Target: Plasmid stabilization protein, from unclassified Aureimonas: MTTPIFTDLAQRDLRRAAAQSLKLFGLRQSRRYVDRLTKGADALARDPRRGHIFDPEFPHHRRFLVEAHYLIYRQRPDGGILIVRILHSRMNLSSHL
Starting binder, a nanobody numbered sequentially along the chain: QVKLEESGGGSVQTGGSLRLTCAASGRTISDFDMGWFRQAPGKEREFVSGITWYGSTLGYADSVKGRFTISRDNAKNTVDLQMNSLKPEDTAIYYCAAIEYDKDSPEGDITVYWGQGTQVTVSS

Predicted complex (target, then binder):
Amino acid sequence: MTTPIFTDLAQRDLRRAAAQSLKLFGLRQSRRYVDRLTKGADALARDPRRGHIFDPEFPHHRRFLVEAHYLIYRQRPDGGILIVRILHSRMNLSSHL
Amino acid sequence: QVKLEESGGGSVQTGGSLRLTCAASGRTISDFDMGWFRQAPGKEREFVSGITWYGSTLGYADSVKGRFTISRDNAKNTVDLQMNSLKPEDTAIYYCAAIEYDKDSPEGDITVYWGQGTQVTVSS
């Protein structure tokens, strides 16, 4: 089992989600939310096909819902996963890939 | 624009219950994550509870967990906060918020719409 890798954009997405959560919900809730997102990524590393293909133009990308955000990911050649983006579930996902 | 109006506040003794309702007009709450916040005198506004646009909880403040329950009713265009086992430290103005994420913004911009608040007073 390999640790999930986050792209530069996914790292920025995570910081944005944390900052938005901090502003809206406070520090404890923001830390809990980040923990939930990172645990979601760990679950995908254990079972990479758990998420769903959502756009035929992106046949290797899957989405996995964690509370209010999708983890957008794909499987790496070594069998691990790459988190490509972390996007709020109301966003147009494909336009941000 | 969405307009939010809170109701159900009032005075109650310790151990009592109140149910707050946030009624939305102008737009459907199905477009929003929703939240309840409160502000006690001399303190900053704090998060109480949240619920996603599709009905999953965004959590509860530790101080209210197990005593408060958030719910939404898209057909009535309302979000409720059931408050049980009230304590004097729950005394505050309670605010409803509607949280909108821009679907097309590359940065995922948010806009928050606030209600005017409803007073809850819990006496010993």
Every structure and binding outcome below is a computational estimate drawn from predicted interfaces; none has been measured.

## Round 1: positions 31 and 107

Q: Two substitutions go into the starting design together: D to W at position 31 and E to R at position 107. Binder D31, in CDR1, forms a salt bridge with the target's R90. Binder E107, in CDR3, uses its backbone to hydrogen-bond the target's R16. Is the double variant's predicted binding stronger or weaker?

A: Weaker, and by a wide margin, according to the prediction. The model no longer places the binder with confidence, so no new contacts can be read. A likely factor is charge: both substitutions remove a negative side chain near a target arginine, and R107 puts a positive one there instead. The starting design remains the incumbent.

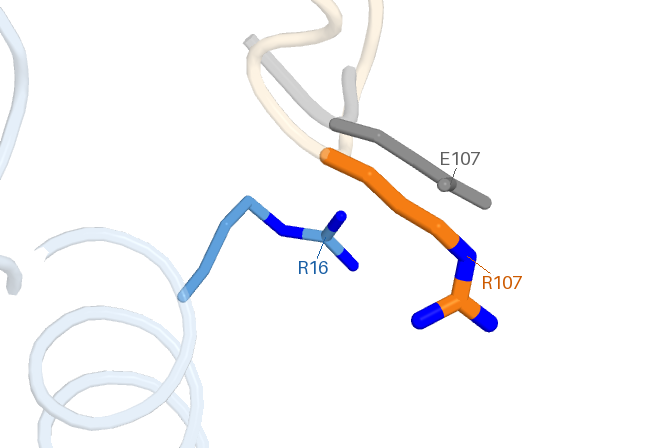
E to R at position 107, with the old side chain in gray, the new one in orange and the target's R16 in blue. Each close-up shows one of several predicted models, with close polar atoms joined by dashes; the discussion ignores those that don't recur across predictions.

## Round 2: positions 54 and 110

Q: Next come Y to H at position 54 and I to Y at position 110. Binder Y54, in CDR2, rests against the target's L65 and its side chain hydrogen-bonds the backbone of E67. Binder I110, late in CDR3, covers the target's Q20 and L24. Thinking about this pair for the binder: worth it?

A: Probably, yes. A plain gain in binding is predicted. Yet H54 keeps both of Y54's contacts, and Y110 covers the same two target residues as I110 did. The contact pattern therefore doesn't explain the gain, and nothing here separates one substitution from the other. Both carry forward, and the incumbent now has H54 and Y110.

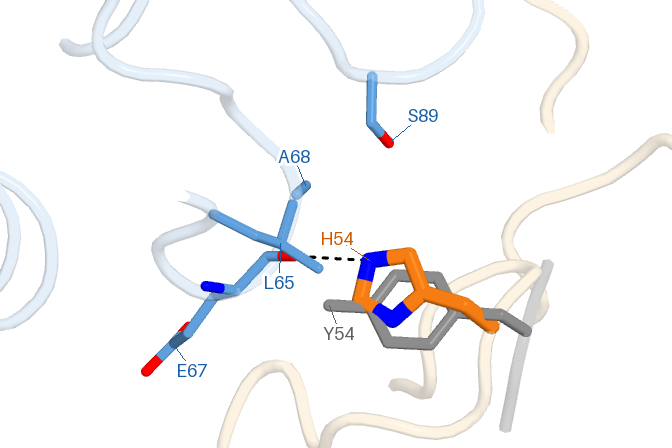
Y to H at position 54, near the target's L65, E67, A68 and S89.

## Round 3: positions 33 and 99

Q: This round tries D to W at position 33 and I to E at position 99. Binder D33, in CDR1, hydrogen-bonds the target's H88. Binder I99, in CDR3, nestles against two greasy target residues, L24 and F25. What is the expected binding outcome relative to the incumbent?

A: Likely impaired, and severely. The predicted pose is too uncertain to show what W33 or E99 would touch. One plausible reason is polarity: E99 sets a charged side chain against L24 and F25, where a hydrophobic one had been. The pair is dropped.

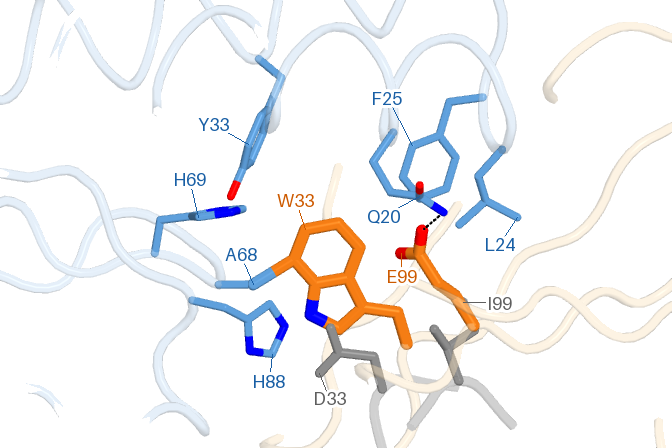
D to W at position 33 and I to E at position 99, with target residues including L24, F25 and H88.

## Round 4: positions 56 and 58

Q: Both substitutions now fall in CDR2: S to Q at position 56 and L to I at position 58. Binder S56 makes only slight contact with the target's E67. Binder L58 hydrogen-bonds the target's R32 through its backbone. Will the pair let the binder engage the target more strongly?

A: No, far less strongly, by the model's estimate. Confidence in the pose is lost, so the new contacts are unknown. The old ones don't explain the size of the drop: S56 contributes little, and I58 still has a backbone that could, in principle, make the same bond. The incumbent is unchanged.

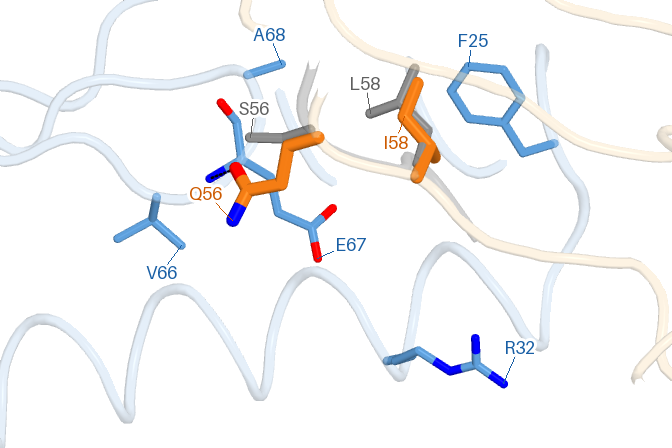
S to Q at position 56 and L to I at position 58, near the target's F25, R32, V66, E67 and A68.

## Round 5: positions 54 and 110 again

Q: Two positions return with new residues: H to V at position 54 and Y to D at position 110. In the incumbent, H54 packs against the target's L65 and hydrogen-bonds the backbone of E67, while Y110 covers Q20 and L24. Should this be considered a gain-of-binding variant?

A: No; it is predicted to lose binding, and heavily. No trustworthy arrangement emerges for either new residue. Probably D110 is a poor match for L24, since it swaps a broad aromatic ring for a small charged group. V54 may share the blame, and the round cannot divide it. H54 and Y110 stay.

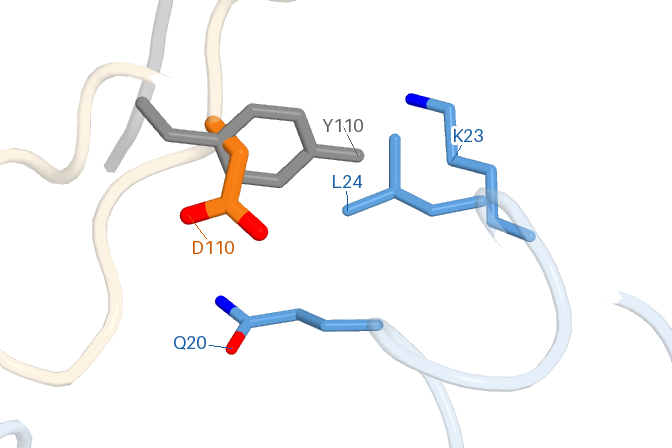
Y to D at position 110, beside the target's Q20, K23 and L24.

## Round 6: positions 53 and 102

Q: Here the substitutions are W to S at position 53 and D to Q at position 102. Binder W53, in CDR2, hydrogen-bonds the target's S89 and lies against R90. Binder D102, in CDR3, only grazes the target's M91. Please excuse the basic question, but what does this pair do to affinity for the target?

A: Raises it, by a large predicted margin. The surprise is that S53 touches S89 and R90 only lightly, and Q102 still just grazes M91. Nearby, binder T52 now also packs on the target's E67. Perhaps the smaller S53 lets this loop settle closer, but the pair was tested together, so the credit stays shared. Both carry forward: the incumbent now has S53, H54, Q102 and Y110.

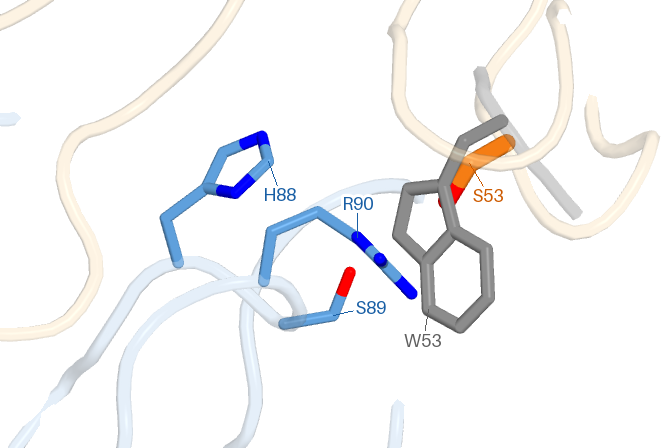
W to S at position 53, near the target's H88, S89 and R90.

## Round 7: positions 52 and 104

Q: The next pair is T to H at position 52 and D to T at position 104. Binder T52, in CDR2, packs on the target's E67 and A68. Binder D104, in CDR3, hydrogen-bonds the target's N92. Is the predicted binding of this variant stronger or weaker?

A: Weaker, with a large predicted drop. The modelled complex becomes too unsure to yield contacts. Size may matter at position 52, where H is bulkier than the compact T that sits against A68. How much T104 adds to the loss is unknown. The incumbent holds.

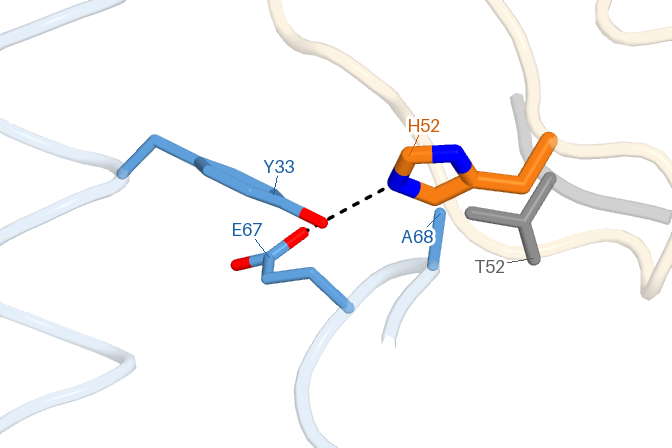
T to H at position 52, with the target's Y33, E67 and A68.

## Round 8: positions 54 and 103

Q: One substitution restores a starting residue, H to Y at position 54; the other is K to T at position 103. In the incumbent, H54 packs on the target's L65 and now hydrogen-bonds S89. Binder K103 packs on the target's N92 and pairs with it backbone to backbone, though its positive charge sits close to R90. Thinking about this pair for the binder: worth it?

A: Probably not; binding is predicted to fall sharply. The model offers no dependable view of Y54 or T103. Removing the positive charge near R90 brings no visible benefit, possibly because the shorter T gives up K103's packing on N92. The restored Y54 could equally be responsible. Neither is kept.

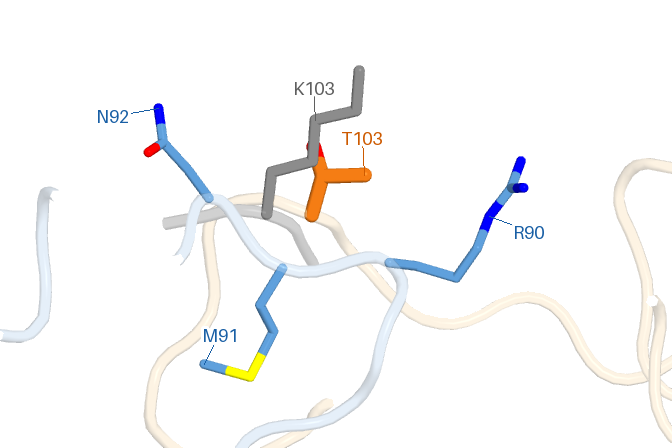
K to T at position 103, near the target's R90, M91 and N92.

## Round 9: positions 101 and 110

Q: Now Y to F at position 101 joins Y to R at position 110. Binder Y101, in CDR3, packs on the target's H88, and binder Y110 covers Q20 and L24. What is the expected binding outcome relative to the incumbent?

A: Likely much impaired. This time the contacts are readable. F101 reaches H88, R90 and M91, more than Y101 did. R110 packs on Q20 and hydrogen-bonds it, but no longer covers L24. Elsewhere, K103 and D104 lose their bonds to N92, and S105 loses its backbone bond to H96. A charged R110 probably suits L24 less well than an aromatic ring. The incumbent stands.

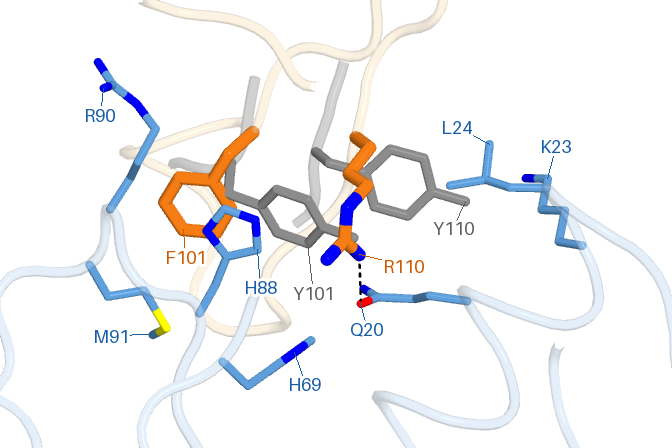
Y to F at position 101 and Y to R at position 110, with target residues including Q20, L24, H88, R90 and M91.

## Round 10: positions 33 and 108

Q: This round pairs D to P at position 33 with G to N at position 108. Binder D33 hydrogen-bonds the target's H88, and binder G108, in CDR3, hydrogen-bonds Q20 through its backbone. Will the pair let the binder engage the target more strongly?

A: No, much less strongly, the prediction says. The new interface can't be read with any confidence. A likely contributor is that P33 has no side-chain group able to replace D33's hydrogen bond to H88. N108 remains a possible cause too. Both are set aside.

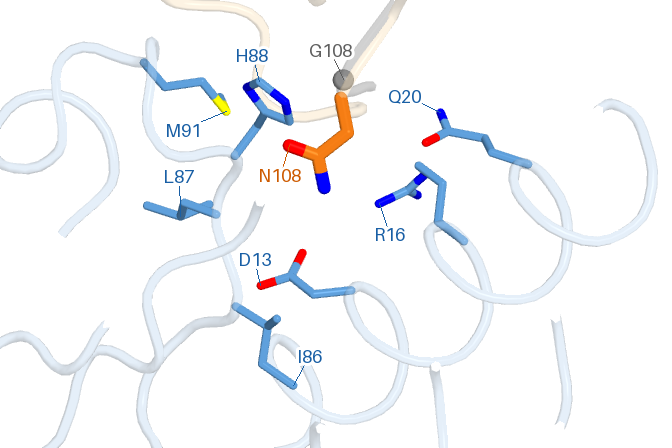
G to N at position 108, with target residues including R16, Q20 and H88.

## Round 11: positions 102 and 103

Q: Q to D at position 102 brings back a starting residue, alongside K to R at position 103. Binder Q102 only skims the target's M91. Binder K103 packs on N92 and shares a backbone-to-backbone hydrogen bond with it, close to the like-charged R90. Should this be considered a gain-of-binding variant?

A: No; predicted binding is about neutral. D102 still skims M91, and R103 keeps both the packing and the backbone bond at N92. That fits the chemistry, since K and R are both long and positively charged. Binder D104 does lose its hydrogen bond to N92, and the contacts don't show why this costs so little. With no gain, the incumbent is retained.

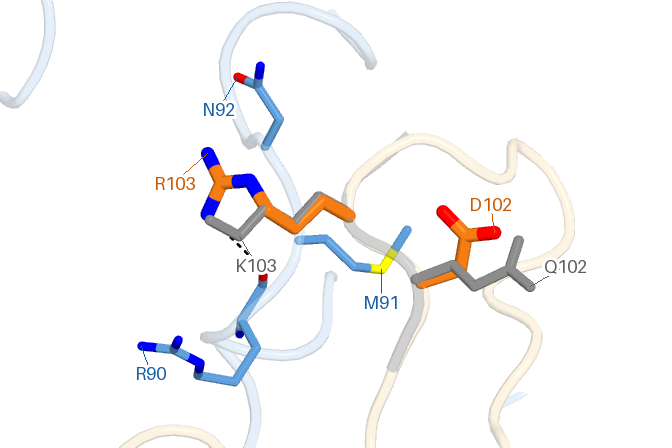
Q to D at position 102 and K to R at position 103, near the target's R90, M91 and N92.

## Round 12: positions 31 and 54

Q: The substitutions are D to T at position 31 and H to N at position 54. Binder D31 holds its salt bridge with the target's R90, while binder H54 packs on L65 and hydrogen-bonds S89. Another basic question, then: what does this pair do to affinity for the target?

A: Reduces it, by a large predicted amount. T31 still packs on R90, but it is uncharged and cannot form the salt bridge. N54 makes only faint contact with L65 and E67, and the bond to S89 is gone. Lost charge pairing at R90 is a reasonable partial explanation, though both sites weaken at once. The incumbent keeps D31 and H54.

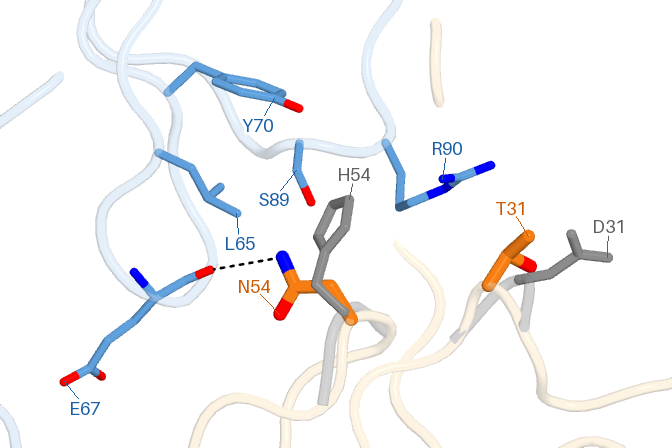
D to T at position 31 and H to N at position 54, near the target's L65, E67, Y70, S89 and R90.

## Round 13: positions 31 and 58

Q: D to S at position 31 is combined with L to F at position 58. Binder D31 forms the salt bridge with the target's R90, and binder L58 hydrogen-bonds R32 through its backbone. Is the resulting binding predicted to be stronger or weaker?

A: Weaker, plainly so. S31 packs on R90 without a charge to pair with it. F58 gains packing on the target's F25 and Q29, but the backbone bond to R32 disappears, as does D104's bond to N92. The added aromatic contact apparently doesn't make up for what is lost, the R90 salt bridge included. The incumbent survives.

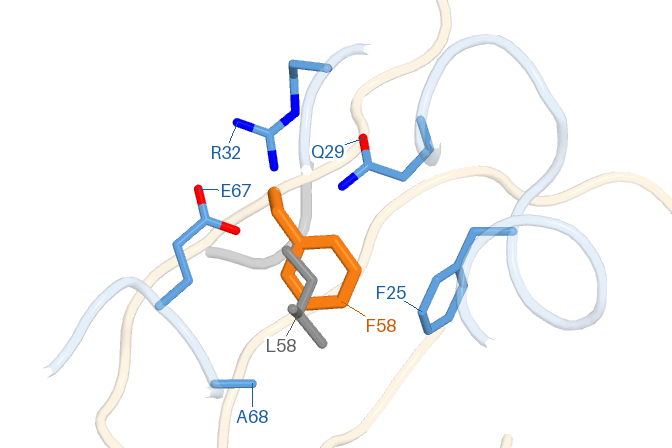
L to F at position 58, near the target's F25, Q29, R32, E67 and A68.

## Round 14: positions 101 and 106

Q: In CDR3, Y to G at position 101 meets P to K at position 106. Binder Y101 packs on the target's H88; binder P106 has only marginal contact with R16 and H96. Thinking about this pair for the binder: worth it?

A: Probably not; a steep fall in binding is predicted. The pose is too doubtful to show new contacts. G101 has no side chain to lay against H88, which may account for part of the loss. K106's share can't be separated. The incumbent is untouched.

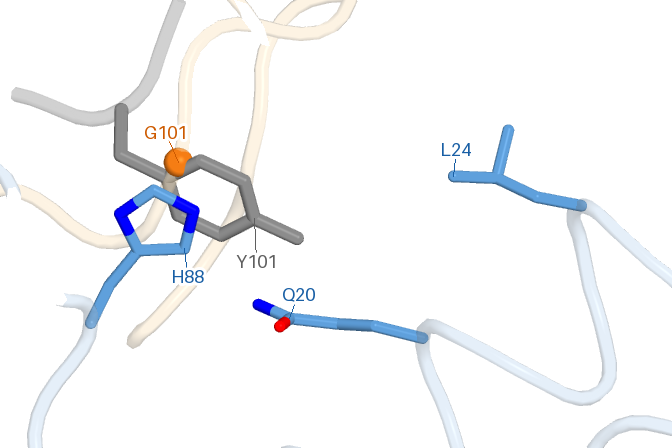
Y to G at position 101, with the target's Q20, L24 and H88.

## Round 15: positions 54 and 101

Q: H to Y at position 54 appears again, now beside Y to K at position 101. Binder H54 packs on the target's L65 and hydrogen-bonds S89, and binder Y101 packs on H88. What is the expected binding outcome relative to the incumbent?

A: Likely impaired, by a large margin. Neither Y54 nor K101 can be placed reliably. K101 trades an aromatic ring for a flexible charged chain, probably a poorer partner for H88. Y54 may contribute as well. Neither substitution is adopted.

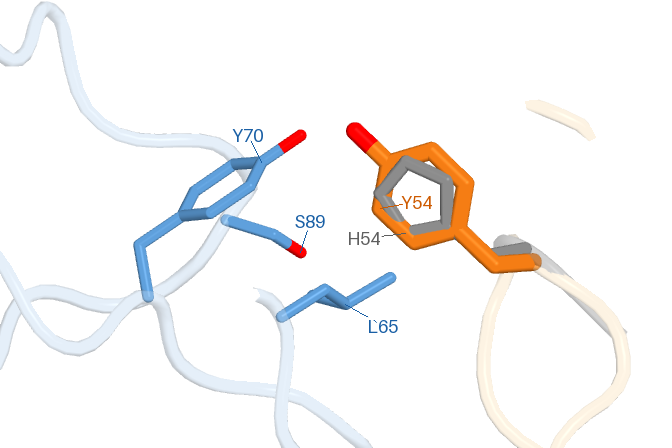
H to Y at position 54, near the target's L65, Y70 and S89.

## Round 16: positions 57 and 108

Q: T to P at position 57, in CDR2, is tried with G to V at position 108, in CDR3. Binder T57 has a slight contact with the target's E67, and binder G108 hydrogen-bonds Q20 through its backbone. Will the pair let the binder engage the target more strongly?

A: No, far less strongly, on the computed evidence. P57 keeps its slight contact with E67. V108 packs on R16 instead of bonding Q20, and D31 gains packing on R90. Meanwhile K103, D104 and S105 lose their hydrogen bonds to N92 and H96. The bulk V adds where G had none may disturb this part of CDR3. The incumbent remains.

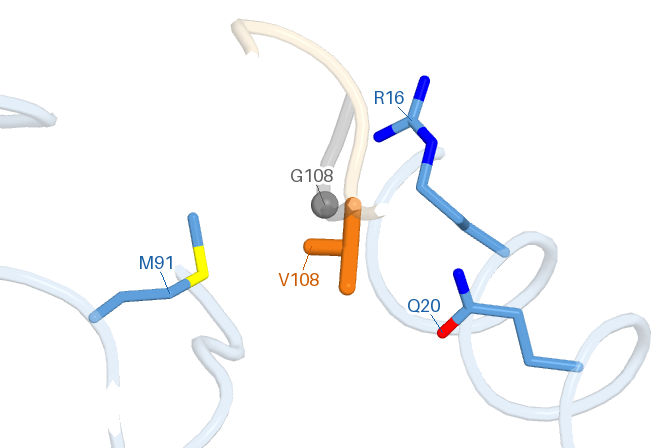
G to V at position 108, near the target's R16, Q20 and M91.

## What this target wants from a binder

The overall best is the incumbent set in round 6, with S53, H54, Q102 and Y110. It is predicted to bind far better than the start, though confidence in its interface is only moderate.

Overall best design: QVKLEESGGGSVQTGGSLRLTCAASGRTISDFDMGWFRQAPGKEREFVSGITSHGSTLGYADSVKGRFTISRDNAKNTVDLQMNSLKPEDTAIYYCAAIEYQKDSPEGDYTVYWGQGTQVTVSS

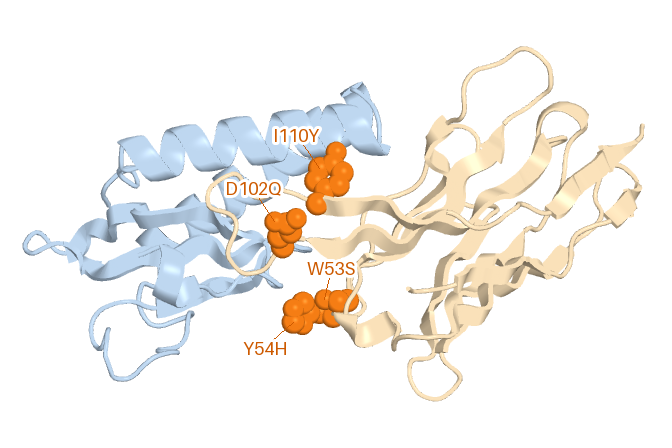
The whole final complex, with the target in pale blue, the binder in pale orange and the side chains that differ from the start as orange spheres.

The predictions favor a negative charge at position 31 to pair with the target's R90; W, T and S there all come with losses. They also favor keeping D33 by H88. Around L24 and F25 they favor hydrophobic or aromatic side chains, I99 and Y110, and charged replacements fare badly. Y101 looks best kept against H88, since F, G and K all appear in losing pairs.

In CDR2, the predictions favor compact T52 and S53 beside H54. At position 54, Y, V and N each accompany a large loss. In CDR3, a long positive side chain at position 103 seems acceptable despite R90, whereas T is not supported. G108 is best left without a side chain, and the backbone bonds to R16, Q20, N92 and H96 are worth protecting.

These lessons keep their doubt, because every round changes two positions at once and no substitution is tested alone.